# Nanobody substitutions against an HxlR family regulator

The target is an HxlR family transcriptional regulator from Micrococcales.

Target sequence: MSTYGQFCGVARALDVVGERWTLLLVRELLVAPRRFTDLRDGLPGIAPNLLSRRLTALQDAGVVERRLADRGTVYALTPWGEELRGVVRELVRWAARSMAGGPAPDDAFHPEWLVVAMDALLDDVRTPRPVRVAVHVDGWWGTLDAGPDGVRVATGRPDDRPVDATVSAPGPLLLGVASGAVPFASLATAGLVSGDADAAQAVLAAHV

Starting nanobody, numbered sequentially along the chain: EVQLVESGGGLVQAGGSLRLSCVASGITIINSVLAWYRQPPGNERDWVATIYYGSTTYADSVKGRFTVSRDNAKNTLYLQMNSLEPEDTATYYCWDALREIWGQGTLVTVSS

Backbone model:
Amino acid sequence: MSTYGQFCGVARALDVVGERWTLLLVRELLVAPRRFTDLRDGLPGIAPNLLSRRLTALQDAGVVERRLADRGTVYALTPWGEELRGVVRELVRWAARSMAGGPAPDDAFHPEWLVVAMDALLDDVRTPRPVRVAVHVDGWWGTLDAGPDGVRVATGRPDDRPVDATVSAPGPLLLGVASGAVPFASLATAGLVSGDADAAQAVLAAHV
Amino acid sequence: EVQLVESGGGLVQAGGSLRLSCVASGITIINSVLAWYRQPPGNERDWVATIYYGSTTYADSVKGRFTVSRDNAKNTLYLQMNSLEPEDTATYYCWDALREIWGQGTLVTVSS
């Protein structure tokens, strides 16, 4: 157990989340409560004993708690752990420029990572009227609900209410558009937008 | 000068296969948003498939039968078409959505 021994908010934060894998573990839990095996699968390359040690450290720090669910124990963020959403959001925004060159050939991509990424990249988006955009990536569905108060990103098919537009695209391309690295027109002219393209643009590319 | 040149079209019987190529010059395709479109006789161009790096998406009418791919070393986009049907008859175009450039097209005719 190492600490920096510094009365500094950055140092205190890193004493809790500064170990390798720890913030990626938080990323997984920001999406949903997870069983141990789900966490391992969402963190390609992590050793199971390391995952166990990281979870124990986060529980001891009050960031993570175990909960009983219908199918056994899941891990979830505590209310204090949920406040790391803002930290993760700023890491996504800060790293976005370094990702402009696109994915490397061996990069993993899990569509559920879009929940955290879109939350971060669309944080400043506002629309004067409610706008609903469905997103479909390789069998995964998400919903972007924009309005005067911001954009909510959720996993799941749109319910029985109509959507203004549907974007069916490769995940890396959606990230490129949301970050401003790729023009929205590249989605629309590549056959990837159905419905109201202006509505989709207002949500995905508002300030780019 | 940037050009996209399609080839590989021709006459094929229903149930058959054909592979189209689109060779790019004046750019590298690795960072582009590339798509295949087709224009059936007397109709507008319809979207077929899109590729961005290694990630692809397809129109419902071609899913499971068509595969888009690319060879970065040859600067070439491919469309592998299997289980062809007469309704697939069209002129096939490649499209660079980032640069907004069309190729000249290559005709595919699927006979019954």

All structures and outcomes here are computed predictions, not measurements.

## Trial 1: Y52W and S55Y

With Y52W and S55Y in CDR2, the predicted interaction gains strength over the starting design. The binder's Y52 lies against the target's P172 and L173, and W52 extends this to P103 and V182. S55 meets only the target's P170, whereas Y55 also reaches P103 and P172. Broader aromatic faces plausibly suit this proline-rich, nonpolar patch, though neither substitution is tested alone. Both are carried forward.

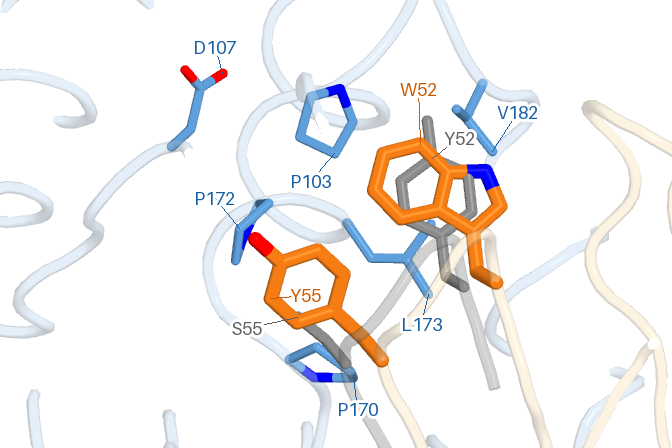
Y52W and S55Y near the target's P103, P170, P172, L173 and V182, with old side chains gray, new ones orange and target residues blue. Here and below, any dashes link polar atoms that lie close in one sampled model; only those that persist from model to model count as bonds in the text.

## Trial 2: T57K and W95T

When T57K in CDR2 and W95T in CDR3 are introduced, the complex is predicted to be tighter than with the best design so far. K57 keeps the contact T57 makes with the target's L192 and adds a hydrogen bond to the backbone of G191. Lysine's long stem and amino tip suit such a pairing. T95 gives up W95's hydrogen bonds to the target's T189 and only grazes it.

Elsewhere, the binder's Y37 settles against T189 and Y55 forms a hydrogen bond to the target's S168 backbone, while V33, A35 and W47 lose contacts. The gain cannot be assigned to either substitution, and both are kept.

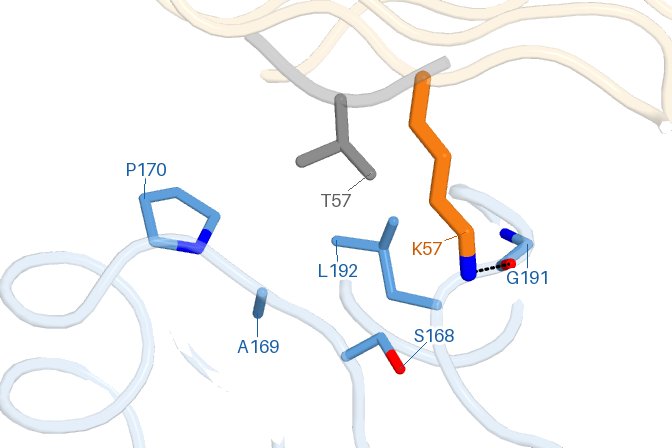
T57K beside the target's P170, G191 and L192.

## Trial 3: L98F

In terms of predicted binding, L98F in CDR3 makes the binder inferior to the best design so far. L98 only brushes the target's V182, P183 and S186, while F98 rests against V182 and P183. Across the interface, contacts are both gained and lost, with the binder's W52 leaving P170 and Y55 leaving S168 and A169. The ring may shift the binder at CDR2's expense. L98 stays.

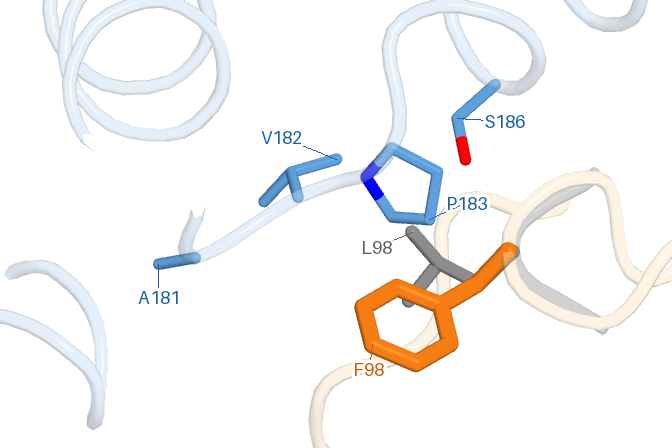
L98F near the target's V182, P183 and S186.

## Trial 4: A97E and L98P

With A97E and L98P in CDR3, the predicted interaction loses a great deal of strength against the best design so far. The binder's A97 normally nestles against the target's S186, T189 and A190, with its backbone hydrogen-bonded to S186. The variant cannot be placed reliably, so its contacts are unknown. Glutamate may be too large or too charged for this spot, and proline may distort the loop. Neither is kept.

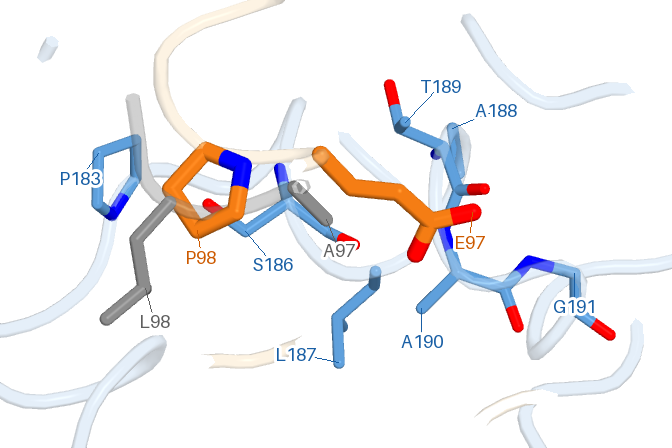
A97E and L98P laid onto the earlier design's pose, near the target's P183, S186, T189 and A190.

## Trial 5: W52V and A97S

When W52V and A97S are introduced, the modelled complex is about as tight as with the best design so far. V52 holds the target's P170 and L173 but loses P103 and P172, while the binder's neighboring Y53 picks up P170 and P172. S97 keeps the backbone hydrogen bond to the target's S186 and adds another, but loses A190. The binder's E100 also lets go of T189. Gains and losses may cancel, and W52 and A97 stay.

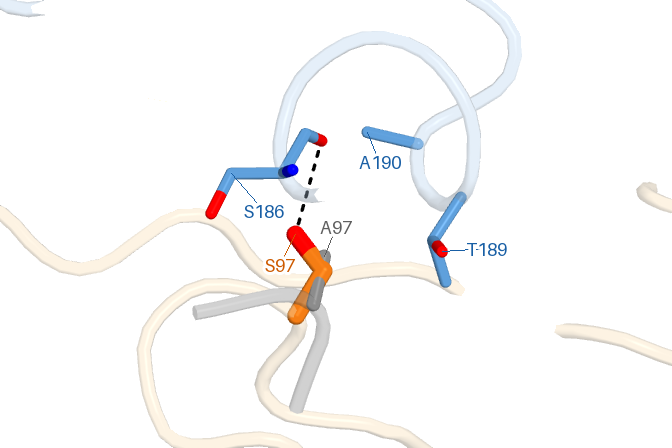
A97S beside the target's S186, T189 and A190.

## Trial 6: A97V and L98P

For target binding, A97V with L98P is expected to leave the binder far inferior to the best design so far. No dependable binding geometry emerges. Branched valine could crowd the place alanine occupies against the target's S186, T189 and A190. However, L98P is shared with trial 4, so the proline alone could explain both results. The pair is dropped.

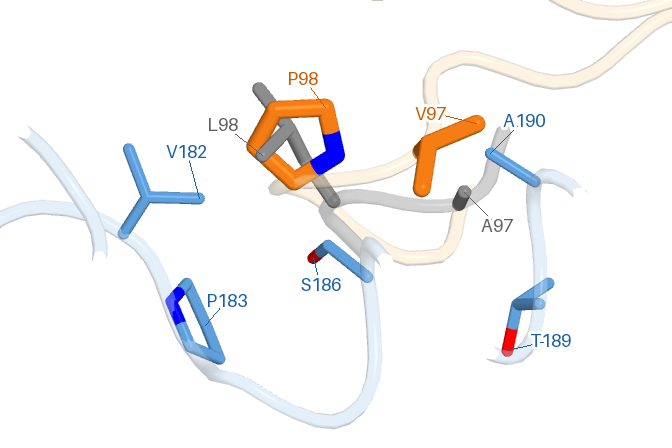
A97V and L98P near the target's P183, S186, T189 and A190.

## Trial 7: T50Y and T95H

The interaction made by the variant with T50Y in CDR2 and T95H is predicted to be much weaker than that of the best design so far. Y50 still touches the target's A190 and adds L192, but lacks T50's hydrogen bond to the A190 backbone. H95, like T95, hardly meets T189. The binder's V33 trades L173 for S186, and Y55 loses S168 and A169. The larger rings may unsettle the fit, though their effects cannot be separated. Both threonines stay.

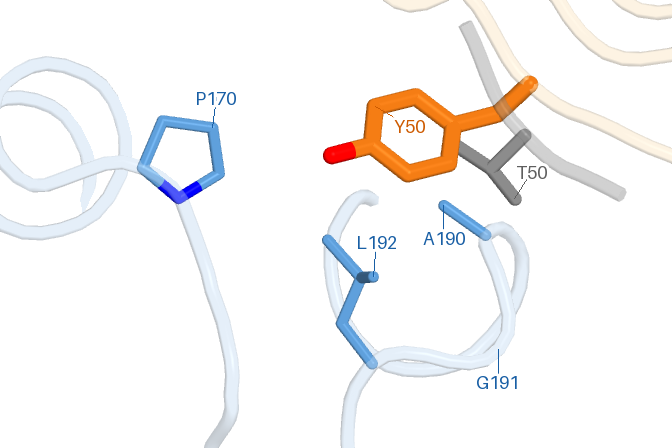
T50Y near the target's A190, G191 and L192.

## Trial 8: T95R and E100R

When T95R and E100R are introduced in CDR3, the predicted complex is far weaker than with the best design so far. The binder's T95 skims the target's T189, and E100 lies against it and forms a hydrogen bond. The variant's position is too uncertain to show new contacts. Arginine cannot accept a hydrogen bond as glutamate does, and the added bulk and positive charge may also disturb the loop. Neither is retained.

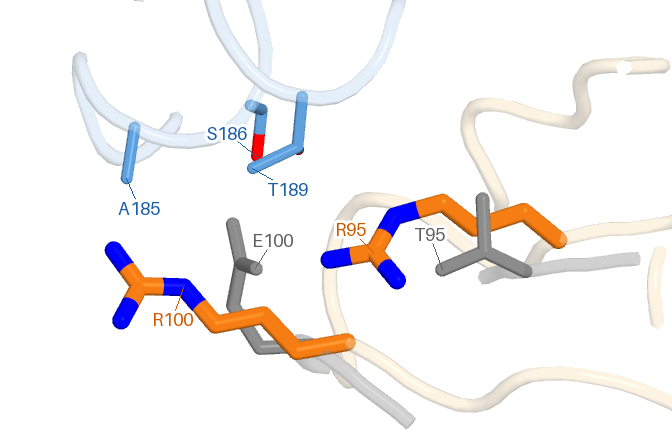
T95R and E100R near the target's A185, S186 and T189.

## Trial 9: W52I and A97L

W52I with A97L is predicted to make the binder far inferior to the best design so far. Nothing reliable can be said of its contacts. The substitutions remove the ring covering the target's P103, P170, P172 and L173, and put a larger side chain beside S186, T189 and A190. Since valine at binder position 52 is tolerated alongside S97, crowding by L97 is the likelier cause, though it is not isolated. Both are discarded.

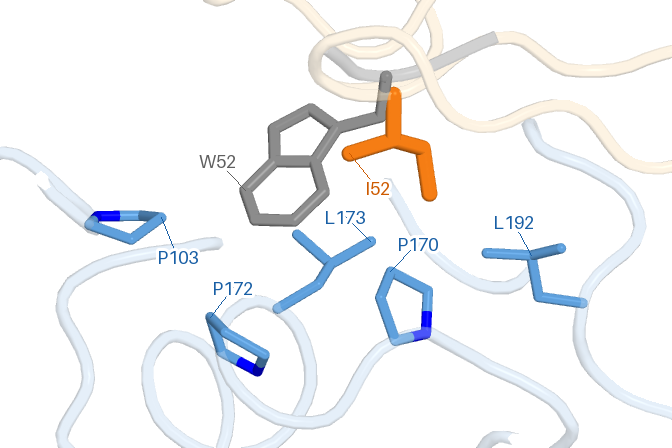
W52I laid onto the earlier design's pose, near the target's P103, P170, P172 and L173.

## Trial 10: Y55P and L98S

With Y55P and L98S, the computed interaction falls far below that of the best design so far. The binder's Y55 covers the target's A169, P170 and L192 and hydrogen-bonds to the S168 backbone, while L98 makes only glancing contacts. The variant has no trustworthy placement. Proline removes the aromatic face and may bend CDR2, and serine removes nonpolar bulk from CDR3. Either could matter, and neither is kept.

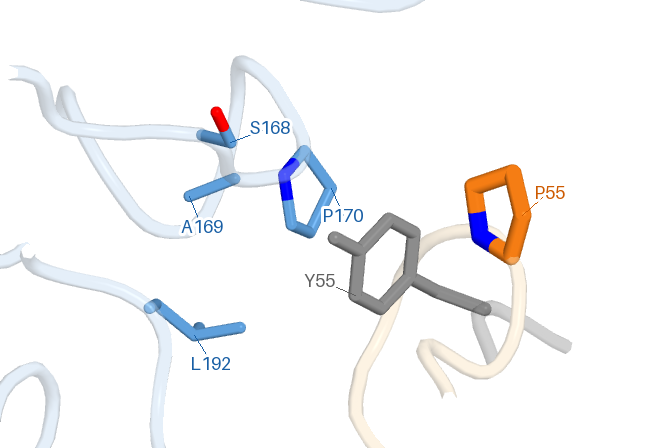
Y55P laid onto the earlier design's pose, near the target's S168, A169, P170 and L192.

## Trial 11: T50S and L98F

When T50S and L98F are introduced, the complex is expected to be much weaker than with the best design so far. S50 preserves threonine's contact and hydrogen bond with the target's A190, and F98 again leans on V182 and P183. The binder's Y55 loses S168 and A169, as in trial 3, and E100 loses its hydrogen bond to T189. The drop exceeds that of L98F alone, suggesting that T50S adds a cost. Both are set aside.

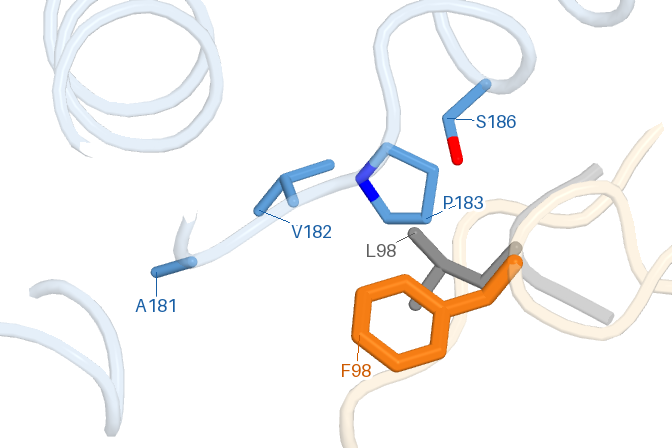
L98F beside the target's V182, P183 and S186.

## Trial 12: Y55F

In predicted binding, Y55F puts the binder on par with the best design so far. F55 loses the hydrogen bond to the target's S168 backbone but still covers A169, P170 and L192. The ring therefore seems to matter more than the hydroxyl, and losing this bond is unlikely by itself to explain the earlier drops. Y55 stays.

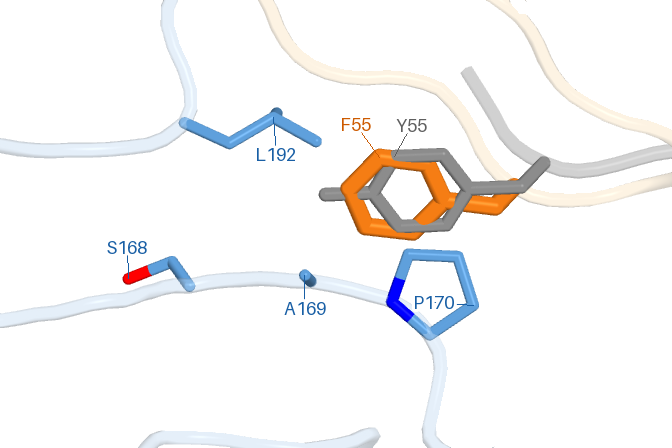
Y55F against the target's S168, A169, P170 and L192.

## Trial 13: T95S

The T95S variant's predicted interaction loses much of the strength of the best design so far. Serine and threonine both make only marginal contact with the target's T189, so local contacts do not explain this. Elsewhere, the binder's V33, A35 and Y37 gain contacts, while W52 loses P170 and Y55 loses S168 and A169. Threonine's branched shape may help set how the binder sits. T95 stays.

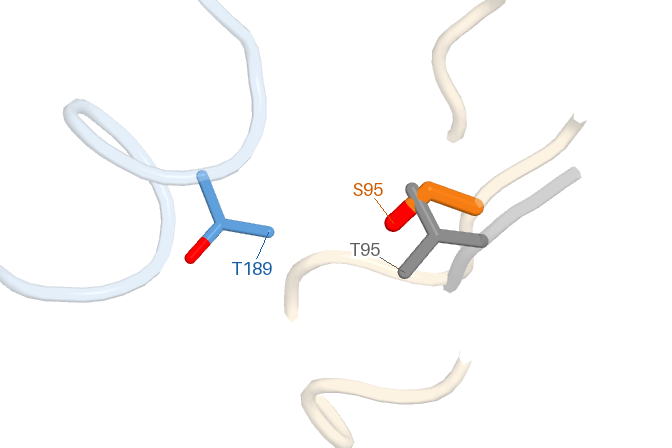
T95S next to the target's T189.

## Trial 14: T50S

When T50S is introduced alone, the modelled complex is weaker than with the best design so far. Both residues touch the target's A190 and hydrogen-bond to its backbone, and the binder's Y53 even gains a hydrogen bond to the G101 backbone. The contacts do not account for the loss. Threonine's methyl group may fill space or steady the hydroxyl. T50 stays.

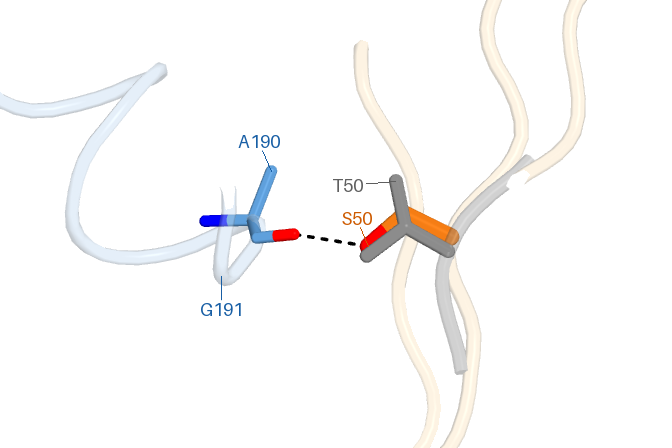
T50S beside the target's A190 and G191.

## Trial 15: V33L

In terms of binding the target, V33L in CDR1 is predicted to make the binder superior to the best design so far. V33 touches only the target's L173, while L33 also reaches S186 and A190. The longer nonpolar side chain probably fills the space between these helical residues better. V33L is kept.

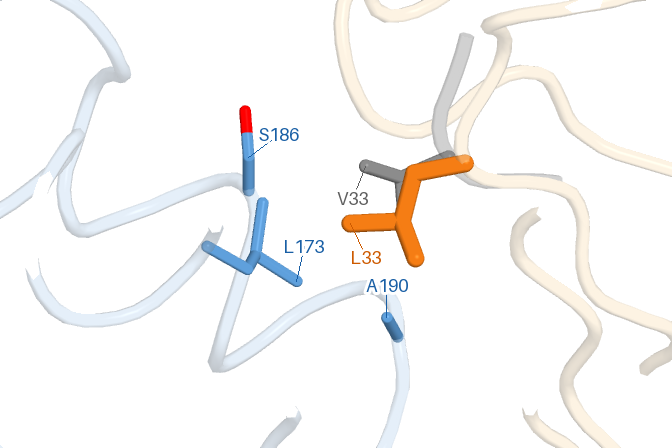
V33L against the target's L173, S186 and A190.

## The resulting design

The best design overall carries V33L, Y52W, S55Y, T57K and W95T. It is predicted to bind far better than the starting nanobody, and its interface is modelled with confidence.

Final sequence: EVQLVESGGGLVQAGGSLRLSCVASGITIINSLLAWYRQPPGNERDWVATIWYGYTKYADSVKGRFTVSRDNAKNTLYLQMNSLEPEDTATYYCTDALREIWGQGTLVTVSS

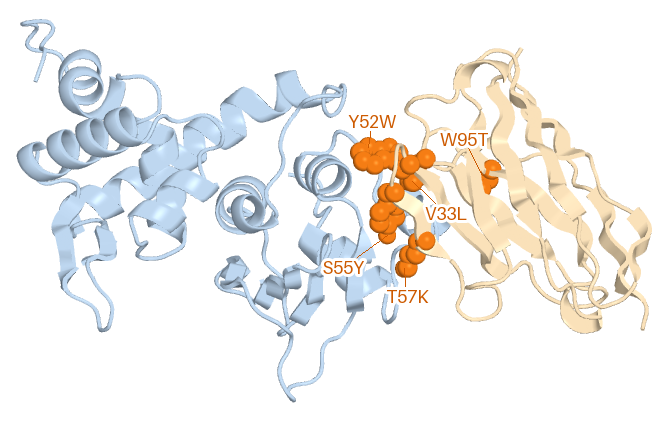
The final complex, with the target pale blue, the binder pale orange and side chains that differ from the start as orange spheres.

## What this target wants from a binder

The predictions favor nonpolar cover of the target's A169, P170, P172, L173 and L192. Binder position 55 does well with either tyrosine or phenylalanine. Tryptophan serves at 52, although valine paired with S97 does about as well. Leucine at 33 links L173 to S186 and A190, and is the only substitution shown to help on its own.

Along the target's T189 to G191, the favored design hydrogen-bonds to the backbone through Y37, W47, T50 and K57, with E100 also bonding to T189. Position 97 appears to need a small side chain, alanine or serine, against S186.

The predictions disfavor serine in place of T50 or T95, and phenylalanine in place of L98, even though these retain local contact. Larger residues at 50, 95 or 97, proline at 55 or 98, and arginine at 100 are also best avoided, though that evidence comes only from paired substitutions.